The target is a DUF600 family protein from Paracoccaceae, possibly a single domain of it: MSEMADLIGAIVGNHKAFEGPWVTFSLVIGFDKDGDPDNSYGYLYKPDGDFEAITAGLRTVRPAMAAYLRSVYSDGPRPLKMLIQFDRTSGRFNVQFEDKDPKCWAVTPADIYGFIESLRPKFEP

The starting binder is a nanobody of 115 residues: QVQLVESGGGLVQAGGSLRLSCAASGFTISNRHMAWYRQAPGKEREWVAAILGFGDTTKYADSVKGRFTISRDNAKNTVYLQMNSLKPEDTAVYYCYVFASRHYWGQGTQVTVSA

Here is the predicted structure of the unmutated complex.
């Protein structure tokens, strides 16, 4: 099993919204200065086009996150933020790191619909 | 059917307070993003406040920070906007908003603040 598979499993296992129907999720995780997860926010997306707000269990995902970061982040400072996207149907995932801009993927409360849609995973068929 | 019904608007003097309610039906408001918008005559509808599904985090437009408070009561399936220190520029029709399968708006409640 890959370190990403373990991380996705920890995310999905920690939030009751994943017990209902869902197709994809997007999750933003922020890190403190020591490189530990200290905040998270995102959405799961349902087959009917609806969504639910989700968060990671920060303590629960910490071991899997540490293992994953060791496997892919081999030098330099730890990331500031990370976006994880997953498609349950295909098993595809996407990971993006942001090392500089704390406003990357920031919630836009004045246009909350636009924000939710901007995070919706767009995997090629 | 999803429905949002606002109430609690009225006429109030500057410096006064009002509490708006938004009763939701046809869906459960828990863990959803709910918001208030307002529209003054001749102006575009503008965002006022949101309560986010991420642990009920609240956000406010700069013009209302420190004066307005958004909250919700999941047992009553209702969102509130407590408006304090009201100013004439707060005069508007206030709308409750949710995005579920599509955009849903209430019909609005008029708030009028006299000098």
């Amino acid at each position: 099993m890959s370190e990403m598979a373990d991380l996705i499993g920890a995310i999905v296992g920690n939030h009751k919204a994943f017990e209902g129907p869902w197709v994809t999720f997007s999750l933003v995780i922020g890190f403190d200065k020591d490189g530990d997860p200290d905040n998270s926010y995102g959405y799961l997306y349902k087959p009917d086009g609806d969504f639910e707000a989700i968060t990671a269990g920060l303590r629960t995902v910490r071991p899997a996150m540490a293992a994953y970061l060791r496997s892919v982040y081999s030098d330099g400072p730890r990331p500031l933020k990370m976006l994880i996207q997953f498609d349950r149907t295909s098993g595809r995932f996407n990971v993006q790191f942001e090392d500089k801009d704390p406003k990357c993927w920031a919630v836009t409360p004045a246009d909350i619909y636009g924000f939710i849609e901007s995070l919706r995973p767009k995997f090629e068929p | 059917q999803v429905q949002l019904v606002e109430s609690g608007g009225g006429l109030v003097q500057a410096g006064g307070s009002l509490r708006l309610s938004c009763a939701a039906s046809g869906f459960t408001i828990s863990n959803r993003h709910m918001a208030w918008y307002r529209q003054a005559p001749g102006k575009e509808r503008e965002w006022v406040a949101a309560i986010l599904g991420f642990g009920d985090t609240t956000k406010y437009a700069d013009s209302v920070k420190g004066r307005f408070t958004i909250s919700r009561d999941n047992a009553k399936n209702t969102v509130y906007l407590q408006m304090n220190s009201l100013k004439p520029e707060d005069t508007a029709v206030y709308y409750c908003y949710v995005f579920a399968s599509r955009h849903y708006w209430g019909q609005g409640t008029q708030v009028t603040v006299s000098a």

Residues are numbered sequentially along each chain, not by an antibody scheme. All structures and effects on binding described here come from a predictive model, not from experiments.

The site combines target strands bearing Tyr41, Tyr43 and the stretch from Asp50 to Ala53 with a largely hydrophobic loop and helix running from Val107 to Ile116. At the start, the binder's Arg32 and Phe54 meet the strands, His33 and Phe99 reach both strands and helix, and Tyr37, Trp47 and Lys59 sit around the target's Pro109 and Ala110. Each round tests a variant of the best design so far, called the incumbent.

Problem: What does the replacement H33V do in the binder's CDR1?

Solution: It ranks worse, so the starting design stays. His33 hydrogen bonds to the target's Tyr43 and rests against that ring, Ile112 and Ile116. The model cannot place the valine variant reliably, but a short aliphatic side chain has no way to make that hydrogen bond, which may account for the loss.

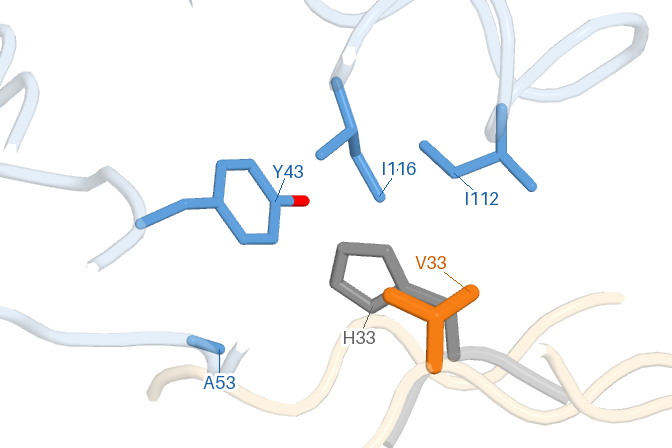
H33V beside target Tyr43, Ala53, Ile112 and Ile116, with the old side chain gray, the new one orange and target residues blue. The close-ups each come from a single predicted structure, whose polar contacts are dashed; the text follows the consensus of the predictions, so the two can differ.

Problem: How does R32Y/F54Y fare, with a tyrosine in each of CDR1 and CDR2?

Solution: Predicted binding is greatly reduced, and the pair is dropped. The binder's Arg32 forms a salt bridge with target Asp50 and a hydrogen bond to the backbone of Phe51, while its Phe54 lies against target Tyr41, Gly42, Tyr43 and Ala53. One replacement removes a charge and the other adds a hydroxyl at a packed surface. With no dependable structure for the variant, either could be responsible.

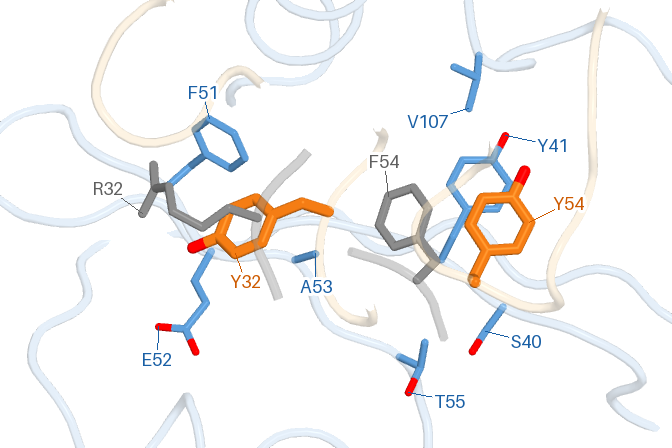
R32Y/F54Y with target Ser40, Tyr41, Phe51, Glu52, Ala53, Thr55 and Val107.

Problem: What follows from G53F/F99W, which enlarges residues in CDR2 and CDR3?

Solution: The variant comes out far behind in the prediction and is set aside. In the incumbent, Gly53 only grazes target Ala53, and Phe99 nestles against target Phe51 and Tyr113. The added bulk may crowd the interface, but the variant's placement is uncertain and this round cannot separate the two replacements.

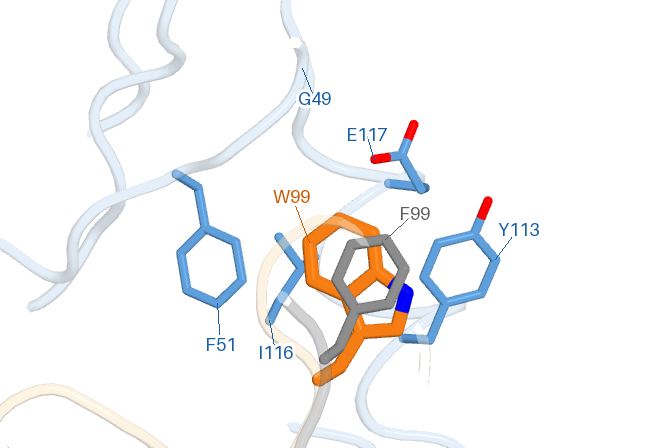
F99W among target Gly49, Phe51, Tyr113, Ile116 and Glu117.

Problem: What happens with G53I on its own?

Solution: Predicted binding is essentially unchanged, so glycine stays. Isoleucine turns the glancing contact with target Ala53 into real packing. The binder's Trp47 also gains a hydrogen bond to the backbone of target Pro109, and its Phe54 reaches target Val107. There appears to be room for a side chain here, though the extra contacts bring no clear advantage.

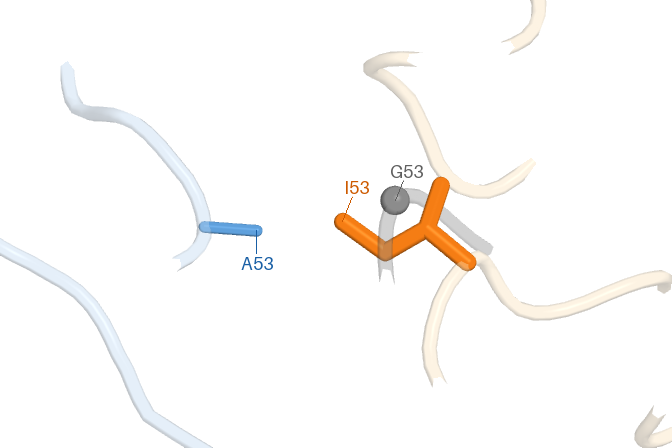
G53I next to target Ala53.

Problem: How does the design respond to F54I/F99L, which trades aromatic side chains for aliphatic ones?

Solution: It is expected to be a much weaker binder, and both phenylalanines stay. The binder's Phe54 covers the patch around target Tyr41 and Tyr43, and its Phe99 spans target Phe51 and Tyr113. Smaller, branched side chains may cover these aromatic surfaces poorly, although no trustworthy complex emerges to show which loss matters.

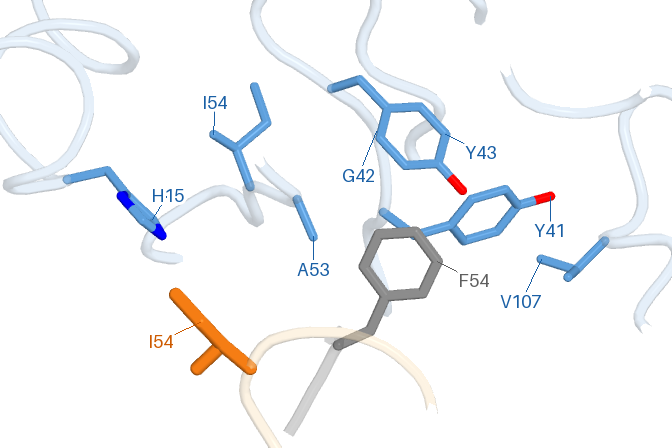
F54I laid onto the earlier design's pose, with target residues including Tyr41, Gly42, Tyr43 and Ala53.

Problem: What is the effect of G53E in CDR2?

Solution: This variant ranks far worse and is discarded. Glycine scarcely meets target Ala53, and the model finds no convincing arrangement with glutamate. Since isoleucine is tolerated, size alone is an unlikely cause. More plausibly, a negative charge is unwelcome beside the target strand that carries Asp50 and Glu52.

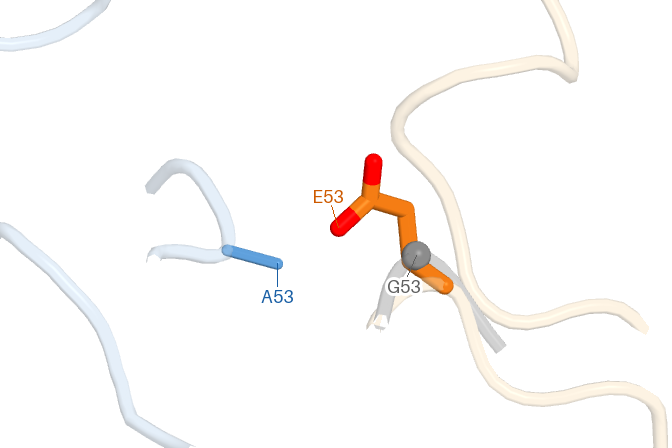
G53E next to target Ala53.

Problem: What comes of L52F, one position earlier in CDR2?

Solution: Predicted binding is greatly improved, and this design becomes the incumbent. Leu52 only brushes target Val107 and Ile112, whereas phenylalanine presses against Pro109 and Ile112, probably filling hydrophobic space that leucine leaves open. Elsewhere, the binder's Asn31 gains packing and a hydrogen bond with target Glu52, and its Tyr97 hydrogen bonds to target Tyr113. In exchange, binder Trp47 leaves target Pro109 and Ala110, and binder Phe99 leaves target Phe51, which suggests that the whole nanobody settles a little differently.

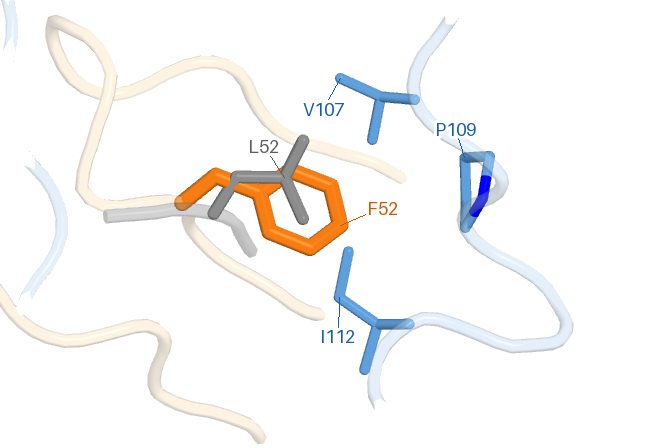
L52F with target Val107, Pro109 and Ile112.

Problem: How does A100K in CDR3 compare with the incumbent?

Solution: It falls far behind in the prediction, so alanine stays. The backbone of Ala100 hydrogen bonds to target Tyr113, while lysine instead forms a salt bridge with target Asp50. The binder's Trp47 and Phe52 gain packing around the target's loop, but Asn31 loses its hold on target Glu52 and Tyr97 its bond to target Tyr113. The new charge pair apparently does not repay the rearrangement that accompanies it.

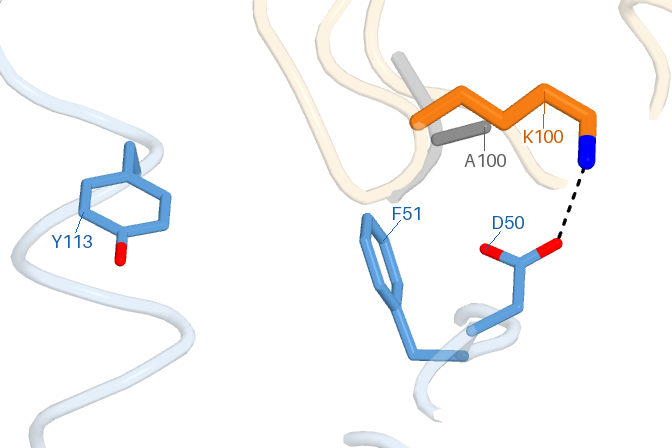
A100K with target Asp50, Phe51 and Tyr113.

Problem: What does F54R/V98T do, placing polar residues in CDR2 and CDR3?

Solution: By the model, the variant is much less likely to bind, and it is not kept. The incumbent's Phe54 contacts target Tyr41, Gly42, Tyr43, Ala53 and Val107, while its Val98 hardly reaches target Tyr113. A charge on that mostly nonpolar patch is a plausible cause, but the new contacts are unresolved and the threonine may contribute.

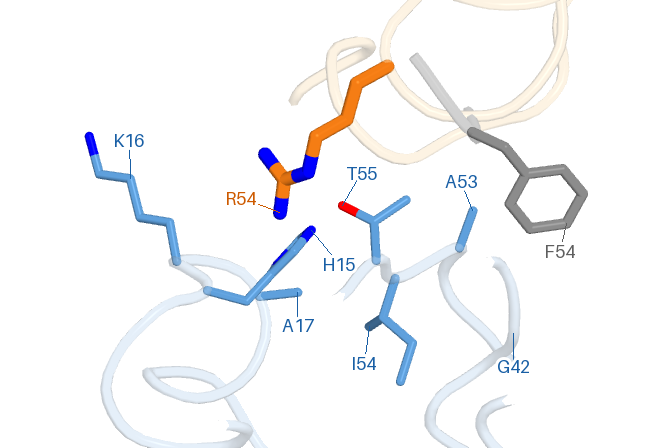
F54R laid onto the earlier design's pose, with target residues including His15, Lys16, Gly42 and Ala53.

Problem: Where does N31W/F54I, in CDR1 and CDR2, leave the design?

Solution: It ranks far worse, and the incumbent stands. Binder Asn31 packs and hydrogen bonds with target Glu52, and its backbone pairs with that of target Ala53. Tryptophan puts a bulky ring in place of that small amide, while isoleucine removes the binder's ring from the target's tyrosine patch. Either could hurt, and the model gives no firm binding geometry.

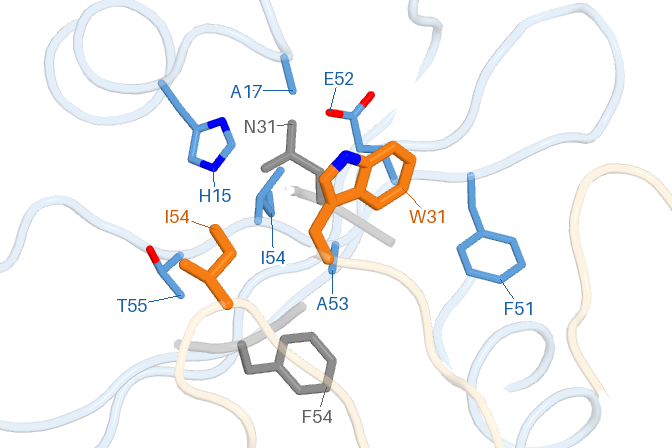
N31W/F54I with target His15, Ala17 and Phe51 through Thr55.

Problem: What is the result of S101E in CDR3?

Solution: Predicted binding is sharply reduced, so serine remains. Ser101 lies against target Asp50 and hydrogen bonds to it through the binder's backbone. Glutamate keeps both contacts but brings its negative charge close to the aspartate, making repulsion a likely explanation. As with A100K, the binder gains packing at Trp47 and Phe52 but loses the links from Asn31 to target Glu52 and from Tyr97 to target Tyr113.

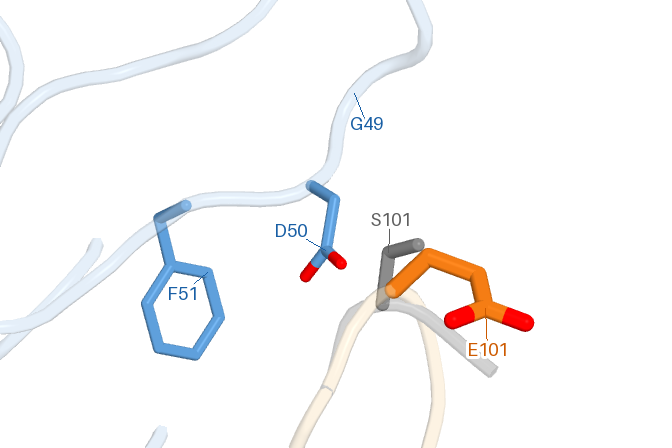
S101E beside target Gly49, Asp50 and Phe51.

Problem: How does R32Y fare as a single replacement?

Solution: A much weaker binder is expected, and arginine is retained. Although Arg32 sits near the target's positive Lys46, it supplies the salt bridge to Asp50 and the hydrogen bond to the Phe51 backbone. The tyrosine variant cannot be docked with confidence. This round isolates the replacement and suggests that arginine's polar contacts outweigh the nearby like charge.

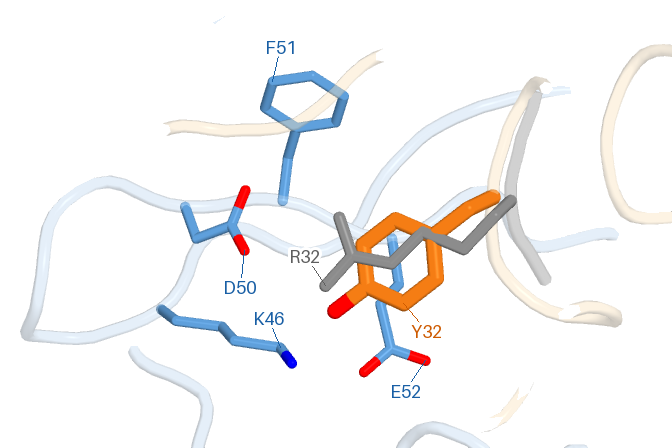
R32Y laid onto the earlier design's pose, with target Lys46, Asp50, Phe51 and Glu52.

Problem: What happens with F54W/Y97L, in CDR2 and CDR3?

Solution: The pair comes out ahead in the prediction, and both replacements join L52F in the incumbent. Trp54 keeps contact with target Tyr41, Tyr43, Ala53 and Val107, extends to Thr55 and Phe115, and hydrogen bonds to the backbone of Gly42. Leu97 gives up the tyrosine's bond to target Tyr113 and makes no lasting contact. Binder Phe52 shifts from target Pro109 to Val107, while binder Trp47 returns to that proline. The broader indole ring, with its NH donor, is the likelier source of the gain, but neither replacement is tested alone.

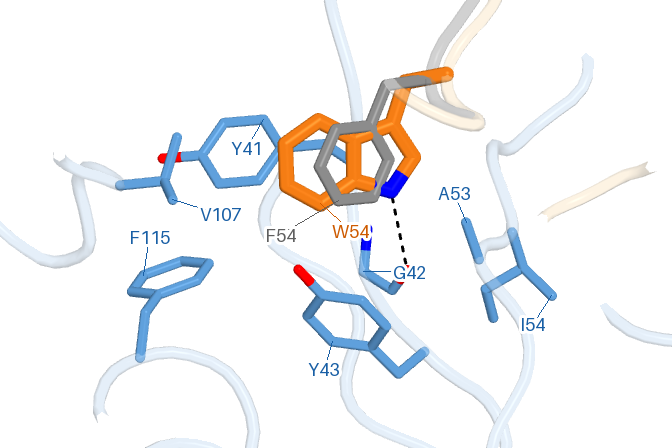
F54W with target Tyr41, Gly42, Tyr43, Ala53, Ile54, Val107 and Phe115.

Problem: What does W54T/V98I do in the same two loops?

Solution: The model rates it far less likely to bind, and it is dropped. Threonine is too small to reproduce the wide footprint of binder Trp54. Binder Val98 now hydrogen bonds to target Tyr113 through its backbone, which isoleucine could in principle preserve. That points toward the lost ring, though the changes come together and the variant has no well-defined position.

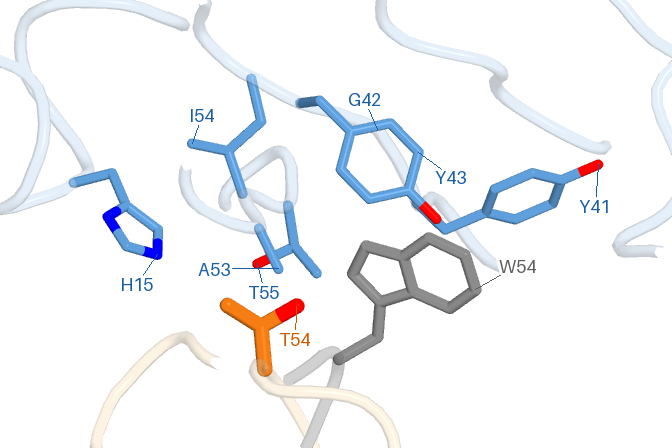
W54T with target residues including Tyr41, Gly42, Tyr43, Ala53 and Thr55.

Problem: What is the effect of M34A in CDR1?

Solution: It ranks better and is carried into the incumbent. Neither methionine nor alanine makes a steady contact with the target, so the contacts do not explain the gain. An indirect effect on the neighbouring binder residues 31 to 33 is possible but unproven.

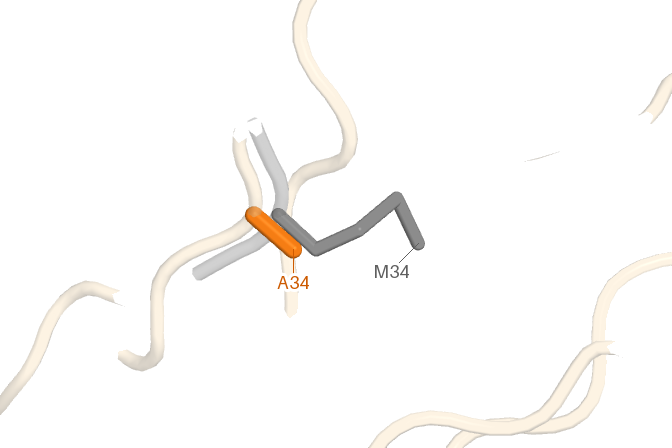
M34A, with no target residue close enough to be drawn.

Problem: How does F99W in CDR3 fare by itself?

Solution: Predicted binding is reduced, and phenylalanine stays. Phe99 sits against target Phe51, Ile112 and Tyr113, and tryptophan keeps these partners while adding Ile116. The contacts alone do not account for the decline, although the larger ring may fit less comfortably between strand and helix.

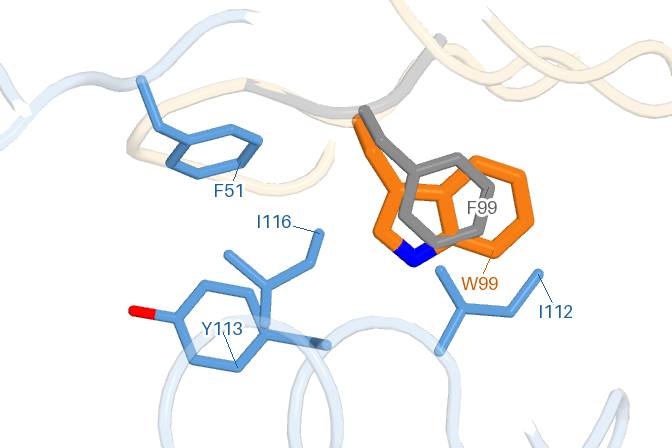
F99W with target Phe51, Ile112, Tyr113 and Ile116.

Problem: What follows from N31I in CDR1?

Solution: It comes out behind in the prediction, so asparagine is kept. Isoleucine preserves the packing against target Glu52 and the backbone pairing with Ala53, but loses the hydrogen bond to the glutamate. This suggests that the amide's polarity matters beside the target's carboxylate.

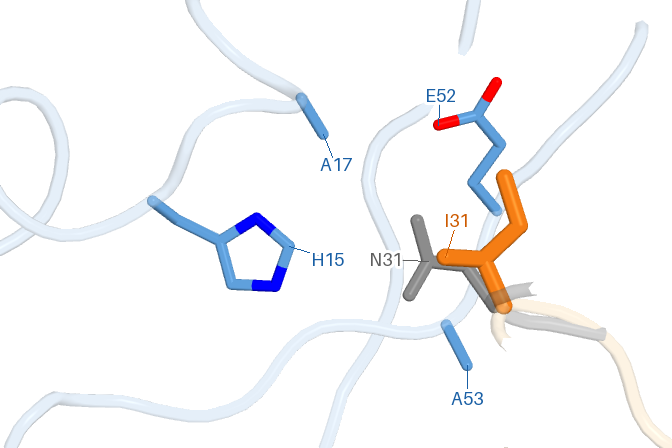
N31I with target His15, Ala17, Glu52 and Ala53.

The best design overall carries M34A/L52F/F54W/Y97L, ranks far better than the start and has a confidently predicted interface. Its sequence is: QVQLVESGGGLVQAGGSLRLSCAASGFTISNRHAAWYRQAPGKEREWVAAIFGWGDTTKYADSVKGRFTISRDNAKNTVYLQMNSLKPEDTAVYYCLVFASRHYWGQGTQVTVSA

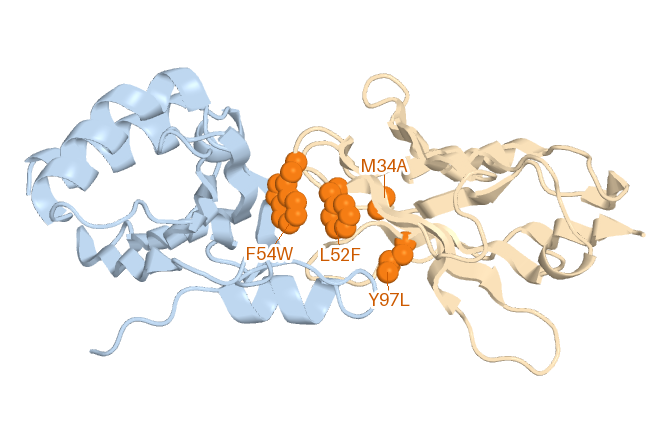
The whole final complex, with the target pale blue, the binder pale orange and side chains that differ from the start as orange spheres.

The predictions favor a binder that lays aromatic side chains across this target's hydrophobic surface. The clearest gain is Phe52, which ends up against target Val107 and Ile112. Trp54, adopted together with Leu97, covers the patch around target Tyr41 and Tyr43 and bonds to the Gly42 backbone. At binder position 99, phenylalanine is preferred to tryptophan against target Phe51, Ile112 and Tyr113. Away from the contacts, alanine is preferred to methionine at binder position 34.

Around this core, the model favors matched polar partners: binder Asn31 for target Glu52, Arg32 for target Asp50 and His33 for target Tyr43, with small, uncharged residues at binder positions 100 and 101. It disfavors glutamate at binder positions 53 and 101, near the target's acidic strand, and lysine at 100 despite its salt bridge. Every variant lacking an aromatic ring at binder position 54 also ranks far worse, though each carries a second replacement, so the predictions support keeping that ring.